The target, a HicB-like antitoxin of toxin-antitoxin system domain-containing protein, has the sequence: MEETYRFSAVVQKEGKWYVSWCPELDIASQGETIEEAIENLKEALELYLEDEDAQIPAAGQVFTTTVEVSSHAKTSHPVSS
The starting binder, an antibody Fv of paired VH and VL domains, has the sequence: VH: QVQLQQSDAELVKPGASVKISCKASGYTFTKYSIHWAKQKPEQGLEWIGYINPEDGDTKYNEKFKGKATLTADKSSSTAYMQLNSLTSEDSAVYFCKRNKLKHWGQGTTLTVSS VL: DIQMTQSPASLSVSVGETVTITCRASENIGRNLAWYQQKQGKSPQLLVYALNILRDGVPSRFSGSGSGTQYSLKINSLQSEDFGSYYCQHNVGNPLTFGGGTRLEIK

Predicted structure:
Amino acid sequence: MEETYRFSAVVQKEGKWYVSWCPELDIASQGETIEEAIENLKEALELYLEDEDAQIPAAGQVFTTTVEVSSHAKTSHPVSS
Amino acid sequence: QVQLQQSDAELVKPGASVKISCKASGYTFTKYSIHWAKQKPEQGLEWIGYINPEDGDTKYNEKFKGKATLTADKSSSTAYMQLNSLTSEDSAVYFCKRNKLKHWGQGTTLTVSS
Amino acid sequence: DIQMTQSPASLSVSVGETVTITCRASENIGRNLAWYQQKQGKSPQLLVYALNILRDGVPSRFSGSGSGTQYSLKINSLQSEDFGSYYCQHNVGNPLTFGGGTRLEIK
């Protein structure tokens, strides 16, 4: 029986690339668009799941937020966005 | 078990066309793109392009535009690559594969000979 | 297009030695590097994906590493079954490109 697994995907723009990351498994990929980065990440996750011993994280264990920190000013820091 | 079974080796003359088949089994054919690659003994592997069997969407390596045409038949779970205007430079082993990395067909040897 | 430059083109080595095969990408490909082993007359077999993740059943003497544009496949304690050709491939975007290959011959 085929089963569907859900994983978190975090995408960040790095230069001309989009980097996609699955926090649950610490697997990352990259693409020229967000969609391609996610497609590439999906292929890596599918290869991971082909391992009979693959660990499957519990659903709903990843939470995202932002934090504010103070530091000395850094070179080329985009302070006002 | 995922399996891609390619058509038999071909011996053809320059100027002809050939159509190589790639029959998929062991998975839902329309859920995964089929990619094609060319391998010459002394020149390694080159990516040709892909087709999405769900909607027929294709993408080609610029080097193979006009040379290769990719199609898929959902009812037979078979992808095809047609190569046109054959020359000796087209002699190679051609592979289909599911997605970008794995699962590869067994390869189809094409020999273009005068 | 991202070009993959692989070296060496061939090696002749003895069982038990450690070998390193390298690939250089013309652009940053991050972790989007795979390594294949190909036996003569067979299709390529995926060894490593996502830079350093071994496929199920691949011996731990194989390891992938690198970052940015410089990548390596290392084989410790080479075994007789390791002979064949090795290729790197990026899977970032189109066109997908491969290194030129490394023929590994056992002395």
């Amino acid at each position: 029986m085929e089963e569907t697994y859900r994983f978190s995907a975090v995408v960040q723009k790095e230069g001309k690339w989009y980097v996609s990351w699955c926090p649950e498994l610490d697997i990352a990929s990259q693409g020229e668009t967000i969609e391609e980065a996610i497609e590439n990440l999906k292929e890596a996750l599918e290869l991971y799941l082909e391992d009979e011993d693959a660990q499957i994280p519990a659903a709903g264990q990843v939470f995202t937020t932002t934090v504010e920190v103070s530091s000395h000013a850094k070179t080329s820091h985009p302070v006002s966005s | 078990q995922v399996q891609l079974q390619q058509s038999d080796a071909e011996l053809v003359k320059p100027g002809a066309s050939v159509k190589i088949s790639c029959k998929a089994s062991g998975y839902t054919f329309t859920k995964y793109s089929i990619h094609w690659a060319k391998q010459k003994p002394e020149q390694g592997l080159e990516w040709i392009g892909y087709i999405n069997p769900e909607d027929g969407d294709t993408k080609y390596n610029e080097k193979f535009k006009g040379k290769a045409t990719l199609t898929a038949d959902k009812s037979s779970s078979t992808a095809y690559m047609q190569l046109n205007s054959l020359t000796s430079e087209d002699s190679a082993v051609y592979f289909c594969k599911r997605n970008k990395l794995k699962h590869w067909g067994q390869g189809t040897t094409l020999t273009v000979s005068s | 297009d991202i070009q993959m430059t692989q070296s060496p083109a061939s090696l002749s080595v003895s069982v038990g030695e450690t070998v390193t095969i390298t690939c250089r990408a013309s652009e940053n490909i991050g972790r989007n590097l795979a390594w294949y082993q190909q036996k003569q007359g067979k299709s390529p077999q995926l060894l490593v994906y996502a830079l350093n993740i071994l496929r199920d059943g691949v011996p731990s003497r194989f390891s992938g590493s690198g970052s940015g544009t410089q990548y390596s496949l290392k084989i410790n304690s080479l075994q007789s079954e390791d002979f064949g050709s090795y290729y790197c491939q990026h899977n970032v975007g189109n066109p997908l490109t491969f290194g030129g290959g490394t023929r590994l011959e056992i002395k």

Numbering is sequential along each chain. Binder residues carry the prefix VH or VL; residues without one belong to the target. The site combined a helix (Asn40, Glu43, Ala44, Glu46, Leu47, Tyr48, Glu50), strand residues (Trp17 and Ile27 to Gly31) and loop residues (Glu2, Lys16, Glu32, Asp51). It was therefore rich in acids, with greasy patches at Trp17, Ile27 and Leu47. In the starting model, VH lay mainly along the helix, while VL covered the strands and the helix's far end.

The structures and binding effects reported here are a prediction model's reasonable guesses; none was measured. Each trial applied its edits together to the working design, the best so far, and they were carried forward only if predicted to improve binding.

Trial 1 combined VH Lys100Arg + VH Lys102Tyr + VL Asn28Ser. In CDR-H3, VH Lys100 paired with Glu36 and hydrogen-bonded to Asn40, while VH Lys102 lay against Leu47. In CDR-L1, the backbone of VL Asn28 bonded to Trp17 and Gln30. The binding assessed for this variant was predicted to be weaker than that of the working design, which stood. The model gave no dependable placement for the new side chains, so the contacts offer no explanation.

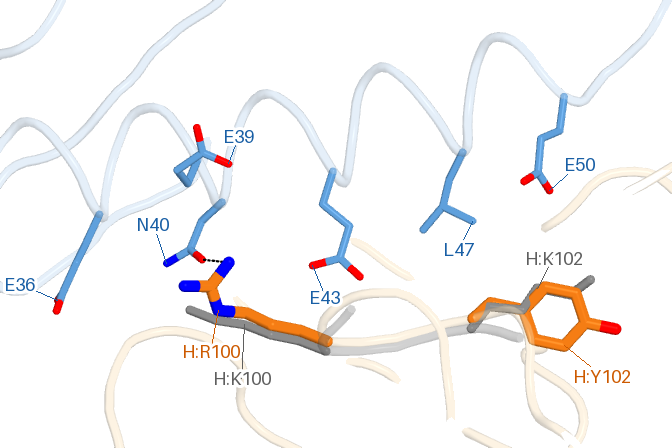
VH Lys100Arg and VH Lys102Tyr near Glu36, Asn40, Glu43 and Leu47, with the old side chains gray, the new ones orange and the target blue. Only one of the repeated predictions is pictured each time, with dashes for its possible hydrogen bonds; some don't hold up in repeat predictions, and the text doesn't count them.

Trial 2 combined VH Leu101His + VL Tyr49Arg + VL Asp56Asn. VH Leu101, in CDR-H3, packed against Glu43 and Leu47; VL Tyr49, a framework residue, covered Ala44 and Leu47 and hydrogen-bonded to the backbone of Tyr48. VL Asp56, in CDR-L2, sat against Asp51 despite their like charges. With these edits, the complex was expected to form less readily, and the working design was kept. The new pose was uncertain, but histidine and arginine probably suited greasy Leu47 less well than the residues they replaced.

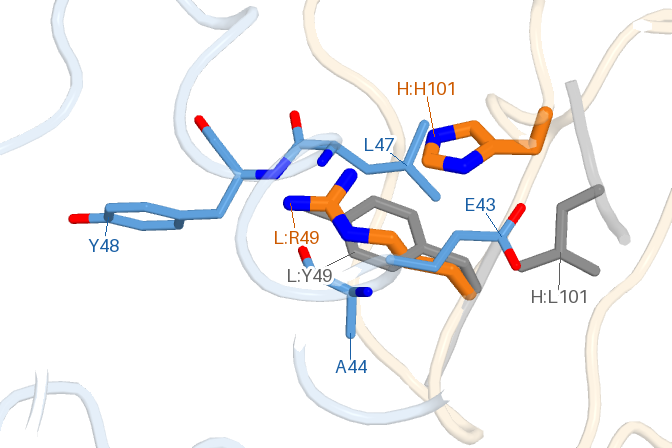
VL Tyr49Arg and VH Leu101His, laid onto the earlier design's pose, near Glu43, Ala44, Leu47 and Tyr48.

Trial 3 combined VH Tyr32Leu + VH His103Asn + VL Arg31Leu. VH Tyr32 (CDR-H1) packed on Glu46, VH His103 (CDR-H3) hydrogen-bonded to Glu50, and VL Arg31 (CDR-L1) made only slight contact with Ala28 and Gln30. The variant was predicted to be less able to bind the target, and the edits were dropped. No reliable new contacts were modelled; leucine's lack of a polar group to offer Glu46 may have contributed.

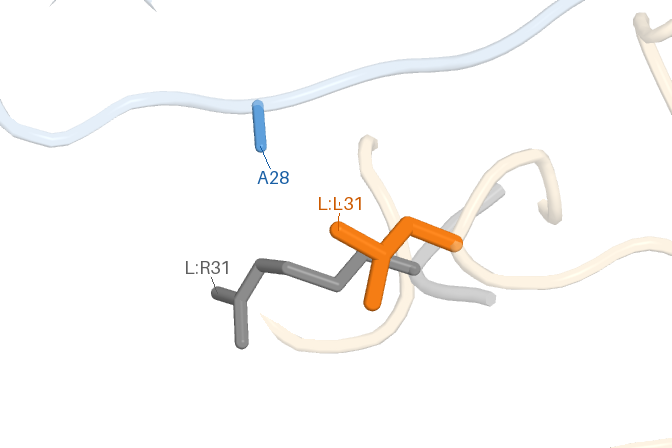
VL Arg31Leu beside Ala28.

Trial 4 combined VH Thr28Ile + VL Arg31Met + VL Asp56Thr. VH Thr28 (CDR-H1) grazed Glu2, VL Arg31 grazed Ala28 and Gln30, and VL Asp56 faced Asp51. In silico, affinity declined relative to the working design, which remained in place. Removing the like charge at VL56 might have been expected to help, yet the set fell short, and without a trustworthy pose the cause stayed unclear.

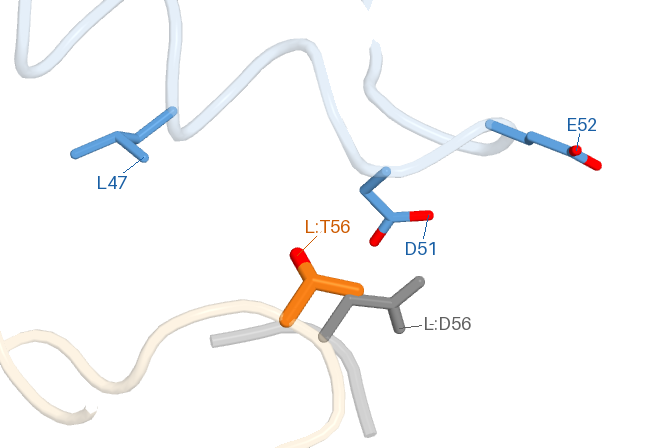
VL Asp56Thr near Leu47, Asp51 and Glu52.

Trial 5 combined VL Arg31Lys + VL Asn32Gly + VL Gly93Ala. VL Asn32 (CDR-L1) hydrogen-bonded to Ser29 and to the backbone of Gln30, packing on both; VL Arg31 and VL Gly93 (CDR-L3) made only marginal contacts. Binding was predicted to be far stronger than that of the working design, and all three edits were carried forward. VL Lys31 now packed on Ala28 and VL Ala93 on Trp17 and Glu32, while VL Gly32 made no steady contact and the backbone bond from VL Val92 to Asn40 was lost. The contacts did not explain so large a gain, nor show which edit drove it.

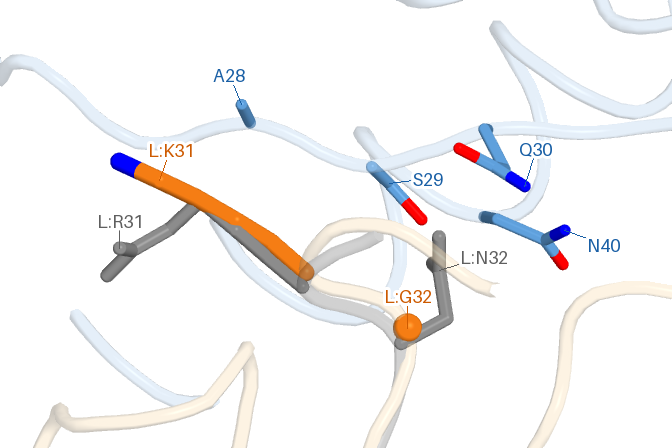
VL Asn32Gly and VL Arg31Lys near Ala28, Ser29, Gln30 and Asn40.

Trial 6 combined VH Lys31Tyr + VL Glu27Ala + VL Val92Ser. VH Lys31 (CDR-H1) formed a salt bridge with Glu2, VL Glu27 (CDR-L1) formed one with Lys16, and VL Val92 (CDR-L3) packed on Trp17 and Gln30. The edited binder was expected to form its complex far less readily, and the working design stood. VL Ser92 kept its packing and gained a hydrogen bond to Gln30, but both salt bridges vanished, which was the likelier reason for the drop.

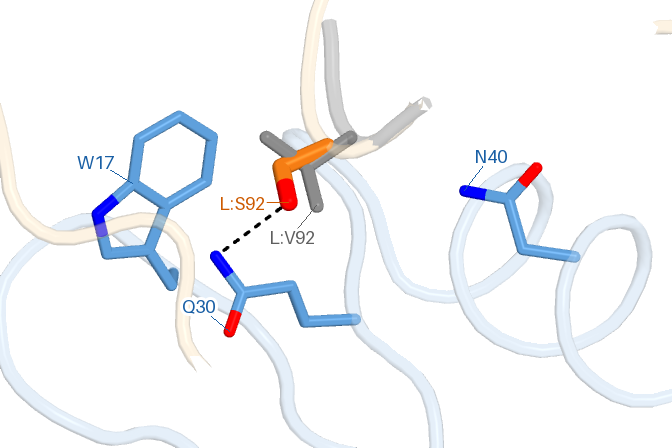
VL Val92Ser near Trp17, Gln30 and Asn40.

Trial 7 combined VH Tyr27His + VH Leu101Met + VL Ala93His. VH Tyr27 (CDR-H1) had no steady contact, VH Leu101 packed on Glu43 and Leu47, and VL Ala93 packed on Trp17 and Glu32. The variant was predicted to be far less able to bind the target, so nothing was carried forward. Its pose was unreliable; histidine's greater bulk at VL93 was one possible cause.

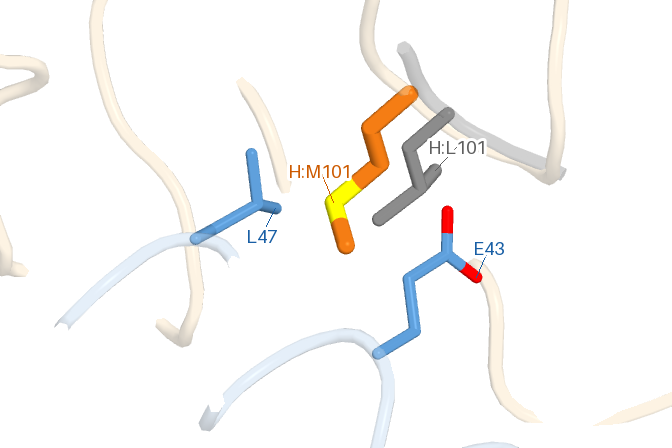
VH Leu101Met near Glu43 and Leu47.

Trial 8 combined VH Asn99Gln + VL Arg55Lys. VH Asn99 (CDR-H3) packed on Glu43. VL Arg55 (CDR-L2) packed on Leu47, hydrogen-bonded to its backbone and paired with Glu50. In silico, affinity improved over the working design, and both edits were carried forward. VH Gln99 still packed on Glu43, and VL Lys55 kept its packing and salt bridge but not the hydrogen bond. The contacts gave no clear source for the gain.

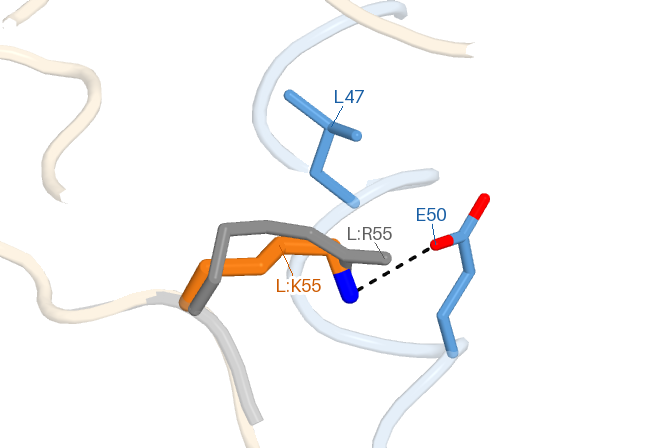
VL Arg55Lys near Leu47 and Glu50.

Trial 9 combined VH Tyr32Arg + VL Ile29Val + VL Ile53Trp. VH Tyr32 now hydrogen-bonded to Glu46 as well as packing on it, VL Ile29 (CDR-L1) brushed Gln30, and VL Ile53 (CDR-L2) packed on Ile27. Binding was predicted to be about on par with that of the working design, which was retained. VH Arg32 formed a salt bridge with Glu46 and VL Trp53 reached Tyr48 as well as Ile27, but VH Lys31 lost its salt bridge with Glu2. These changes may have offset one another.

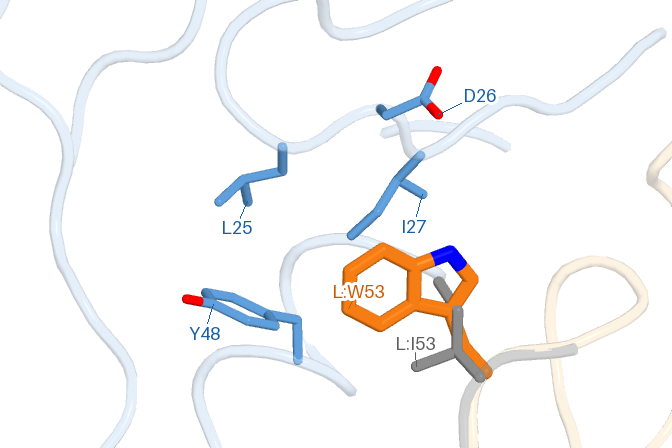
VL Ile53Trp near Leu25, Asp26, Ile27 and Tyr48.

Trial 10 combined VL Tyr49Glu + VL Ile53Phe + VL Lys55Leu. VL Tyr49 covered Ala44 and Leu47, VL Ile53 covered Ile27, and VL Lys55 paired with Glu50. With these edits, the complex was expected to form far less readily, and they were discarded. No dependable pose emerged, but adding a negative charge and removing a positive one probably suited this acidic helix poorly.

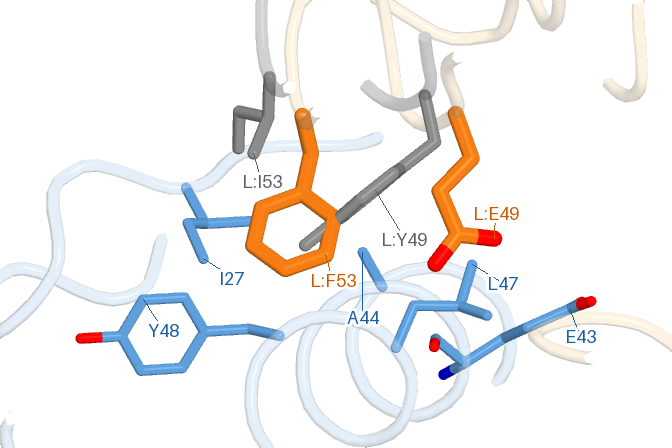
VL Tyr49Glu and VL Ile53Phe, laid onto the earlier design's pose, near Ile27, Ala44, Leu47 and Tyr48.

Trial 11 combined VL Ile29Phe + VL Asp56Glu + VL Asn91Met. VL Ile29 brushed Gln30, VL Asp56 faced Asp51, and the backbone of VL Asn91 (CDR-L3) bonded to Asn40. The variant was predicted to be far less able to bind the target, leaving the working design unchanged. VL Phe29 packed on Trp17, VL Met91 kept its backbone bond, and VL Glu56 kept the like charge. Hydrogen bonds were lost at VH Tyr32 and VL Asn28 but gained at VL Lys31 and VL Gly32, so the contacts did not account for the size of the drop.

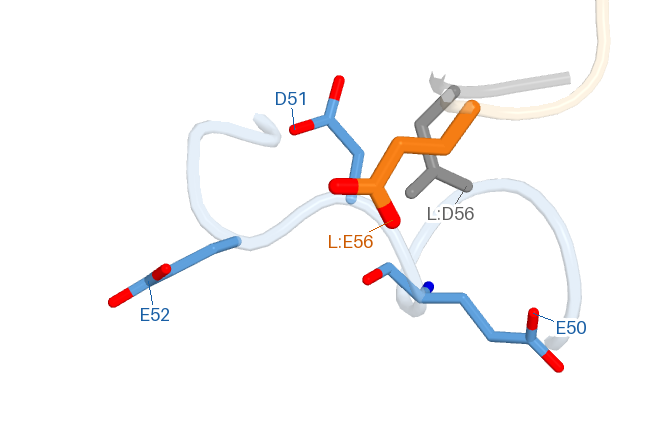
VL Asp56Glu near Glu50, Asp51 and Glu52.

Trial 12 combined VH Tyr32Asn + VH Leu101His + VL Ala93Tyr. VH Tyr32 packed on and hydrogen-bonded to Glu46, VH Leu101 packed on Glu43 and Leu47, and VL Ala93 packed on Trp17 and Glu32. In silico, affinity declined greatly relative to the working design, which stood. The model was again unsure of the pose; polar histidine in place of leucine beside Leu47 may have contributed.

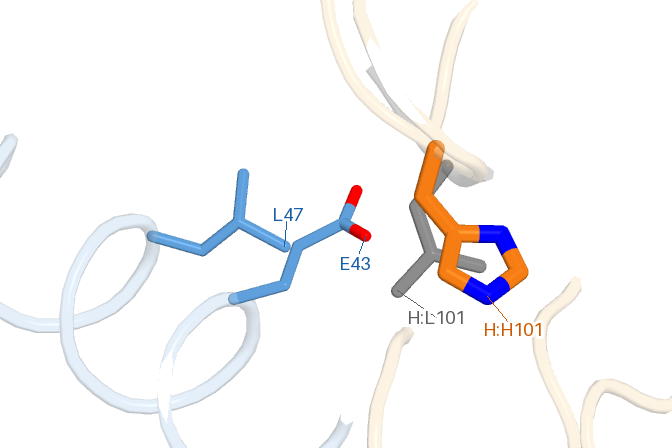
VH Leu101His near Glu43 and Leu47.

Trial 13 combined VH Gln99Arg + VL Asn28Gln + VL Ala93Tyr. VH Gln99 packed on Glu43, the backbone of VL Asn28 bonded to Trp17 and Gln30, and VL Ala93 packed on Trp17 and Glu32. Binding was predicted to be far weaker than that of the working design, and the edits were dropped. VH Arg99 gained salt bridges with Glu39 and Glu46, and VL Tyr93 kept its predecessor's contacts. Only the VL28 bond to Gln30 was lost, too little to explain the result.

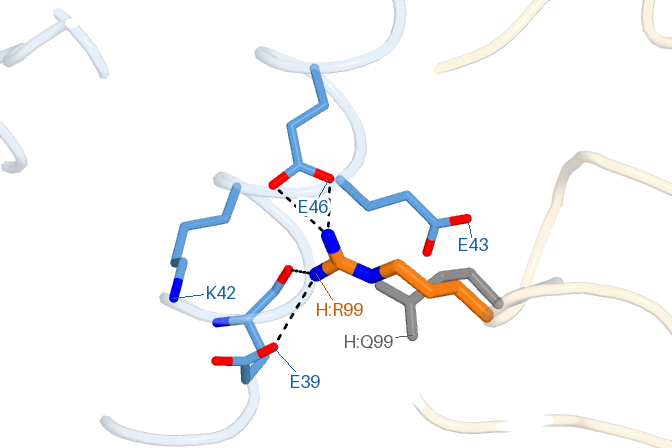
VH Gln99Arg near Glu39, Lys42, Glu43 and Glu46.

Trial 14 combined VL Tyr49Trp + VL Asp56Asn + VL Asn94Tyr. VL Tyr49 packed on Ala44 and Leu47 and hydrogen-bonded to the backbone of Tyr48, VL Asp56 faced Asp51, and VL Asn94 (CDR-L3) grazed Glu32. The edited binder was expected to form its complex far less readily, and the working design was kept. VL Trp49 retained the packing but lost the hydrogen bond, and VH Leu101 no longer packed on Leu47. Tryptophan's larger size and missing hydroxyl may explain part of the drop.

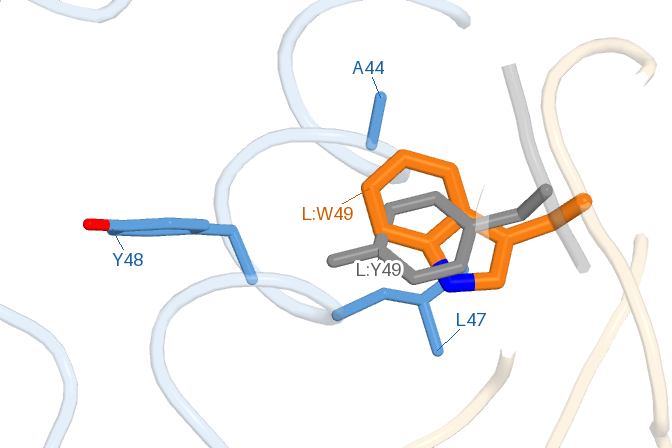
VL Tyr49Trp near Ala44, Leu47 and Tyr48.

Trial 15 combined VL Glu27Leu + VL Gly30Arg + VL Lys31Leu, all in CDR-L1. VL Glu27 paired with Lys16, VL Gly30 brushed Gln30, and VL Lys31 packed on Ala28. The variant was predicted to be far less able to bind the target, and none of its edits was kept. VL Leu27 packed on Trp17, VL Arg30 paired with Glu14, and VL Leu31 still covered Ala28. The lost salt bridge with Lys16 was a likely contributor, as was the loss of VL Ala93's packing on Trp17.

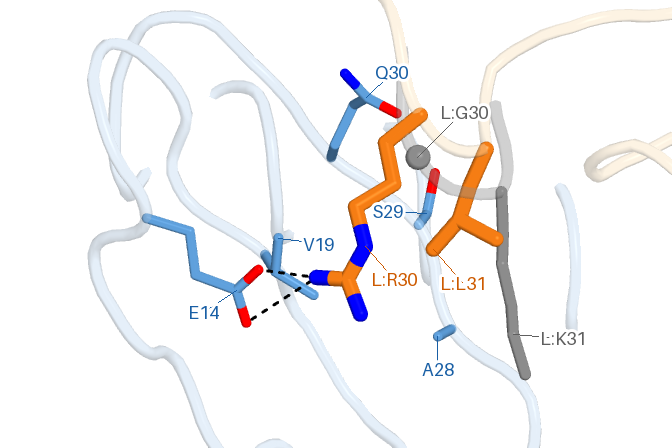
VL Lys31Leu and VL Gly30Arg near Glu14, Val19, Ala28 and Gln30.

Trial 16 combined VH Lys102Ala + VL Ile29Val + VL Asp56Ser. VH Lys102 packed on Leu47 and paired with Glu50, VL Ile29 brushed Gln30, and VL Asp56 faced Asp51. In silico, affinity improved over the working design, and all three edits were carried forward. VH Ala102 made only light contact, but VH Arg98 took up a salt bridge with Glu50. VL Ser56 still packed on Asp51 without the like charge, a plausible source of some of the gain.

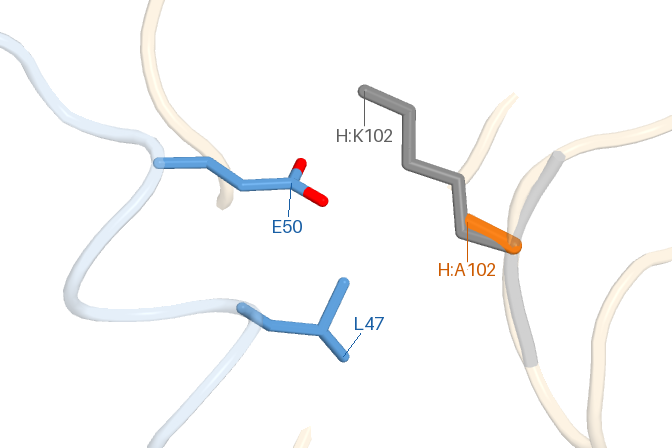
VH Lys102Ala near Leu47 and Glu50.

Trial 17 combined VL Ala50Pro + VL Ser56Val, both in CDR-L2. VL Ala50 lightly touched Ile27, Ala28 and Ala44, and VL Ser56 packed on Asp51. Binding was predicted to be far weaker than that of the working design, which stood. Both new residues packed on the target, but VH Arg98 lost its salt bridge with Glu50, and VH Leu101 and VL Tyr49 lost their packing on Leu47. The bulkier proline may have disturbed these neighbors.

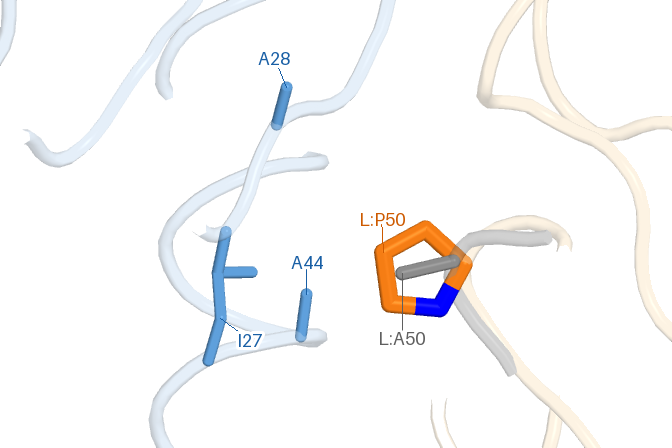
VL Ala50Pro near Ile27, Ala28 and Ala44.

Trial 18 combined VL Ala50Leu + VL Ser56Gln + VL Val92Ala. VL Ala50 made light contacts, VL Ser56 packed on Asp51, and VL Val92 packed on Trp17 and Gln30. With these edits, the complex was expected to form far less readily, and they were not adopted. VL Leu50 packed on Ala28, Ser29 and Ala44, but VL Ala92 lost Gln30 and VH Arg98 again lost Glu50. Excess bulk at VL50 was a possible cause.

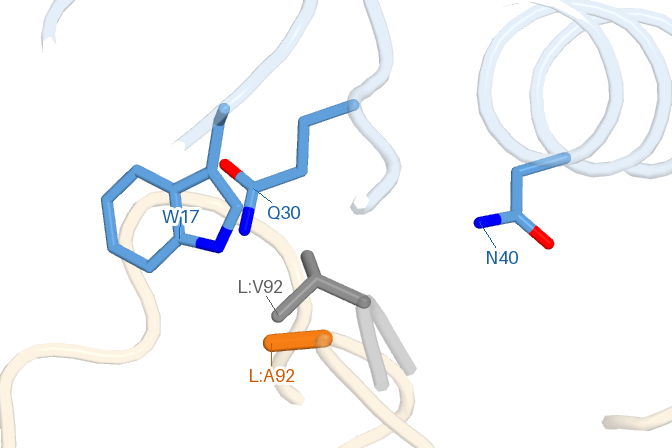
VL Val92Ala near Trp17, Gln30 and Asn40.

The best design overall was therefore the one from trial 16, predicted to bind far better than the starting binder: VH: QVQLQQSDAELVKPGASVKISCKASGYTFTKYSIHWAKQKPEQGLEWIGYINPEDGDTKYNEKFKGKATLTADKSSSTAYMQLNSLTSEDSAVYFCKRQKLAHWGQGTTLTVSS VL: DIQMTQSPASLSVSVGETVTITCRASENVGKGLAWYQQKQGKSPQLLVYALNILKSGVPSRFSGSGSGTQYSLKINSLQSEDFGSYYCQHNVANPLTFGGGTRLEIK

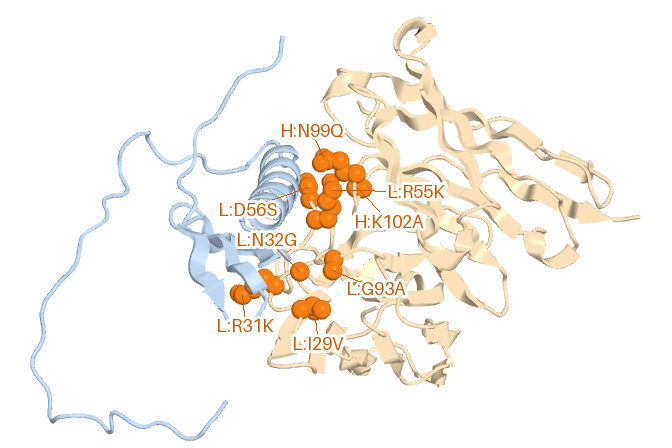
The whole final complex, with the target pale blue, the binder pale orange and the side chains that differ from the start shown as orange spheres.

Taken together, the predictions favored a binder that matched the helix's acids with positive charge and its greasy patch with snug, nonpolar packing. VL55 called for a basic residue to pair with Glu50; VH Lys31, VH Arg98 and VH Lys100 served other acidic or polar spots. Extra charge was no guarantee, since arginine at VH99 came with a large predicted loss. VH Leu101 and VL Tyr49 appeared best left alone around Leu47, as every set that replaced either was predicted to be worse.

On the strand side, VL Glu27 suited Lys16, and small residues seemed preferable at VL50 and VL93, where bulkier ones appeared only in losing sets. VL Val92 also seemed worth keeping against Trp17. At VL56, an uncharged serine looked better than an acid facing Asp51, although other uncharged residues there appeared in losing sets. VH32 tolerated arginine or tyrosine opposite Glu46. Because nearly all these edits were tested in groups, the lessons for single positions remain tentative.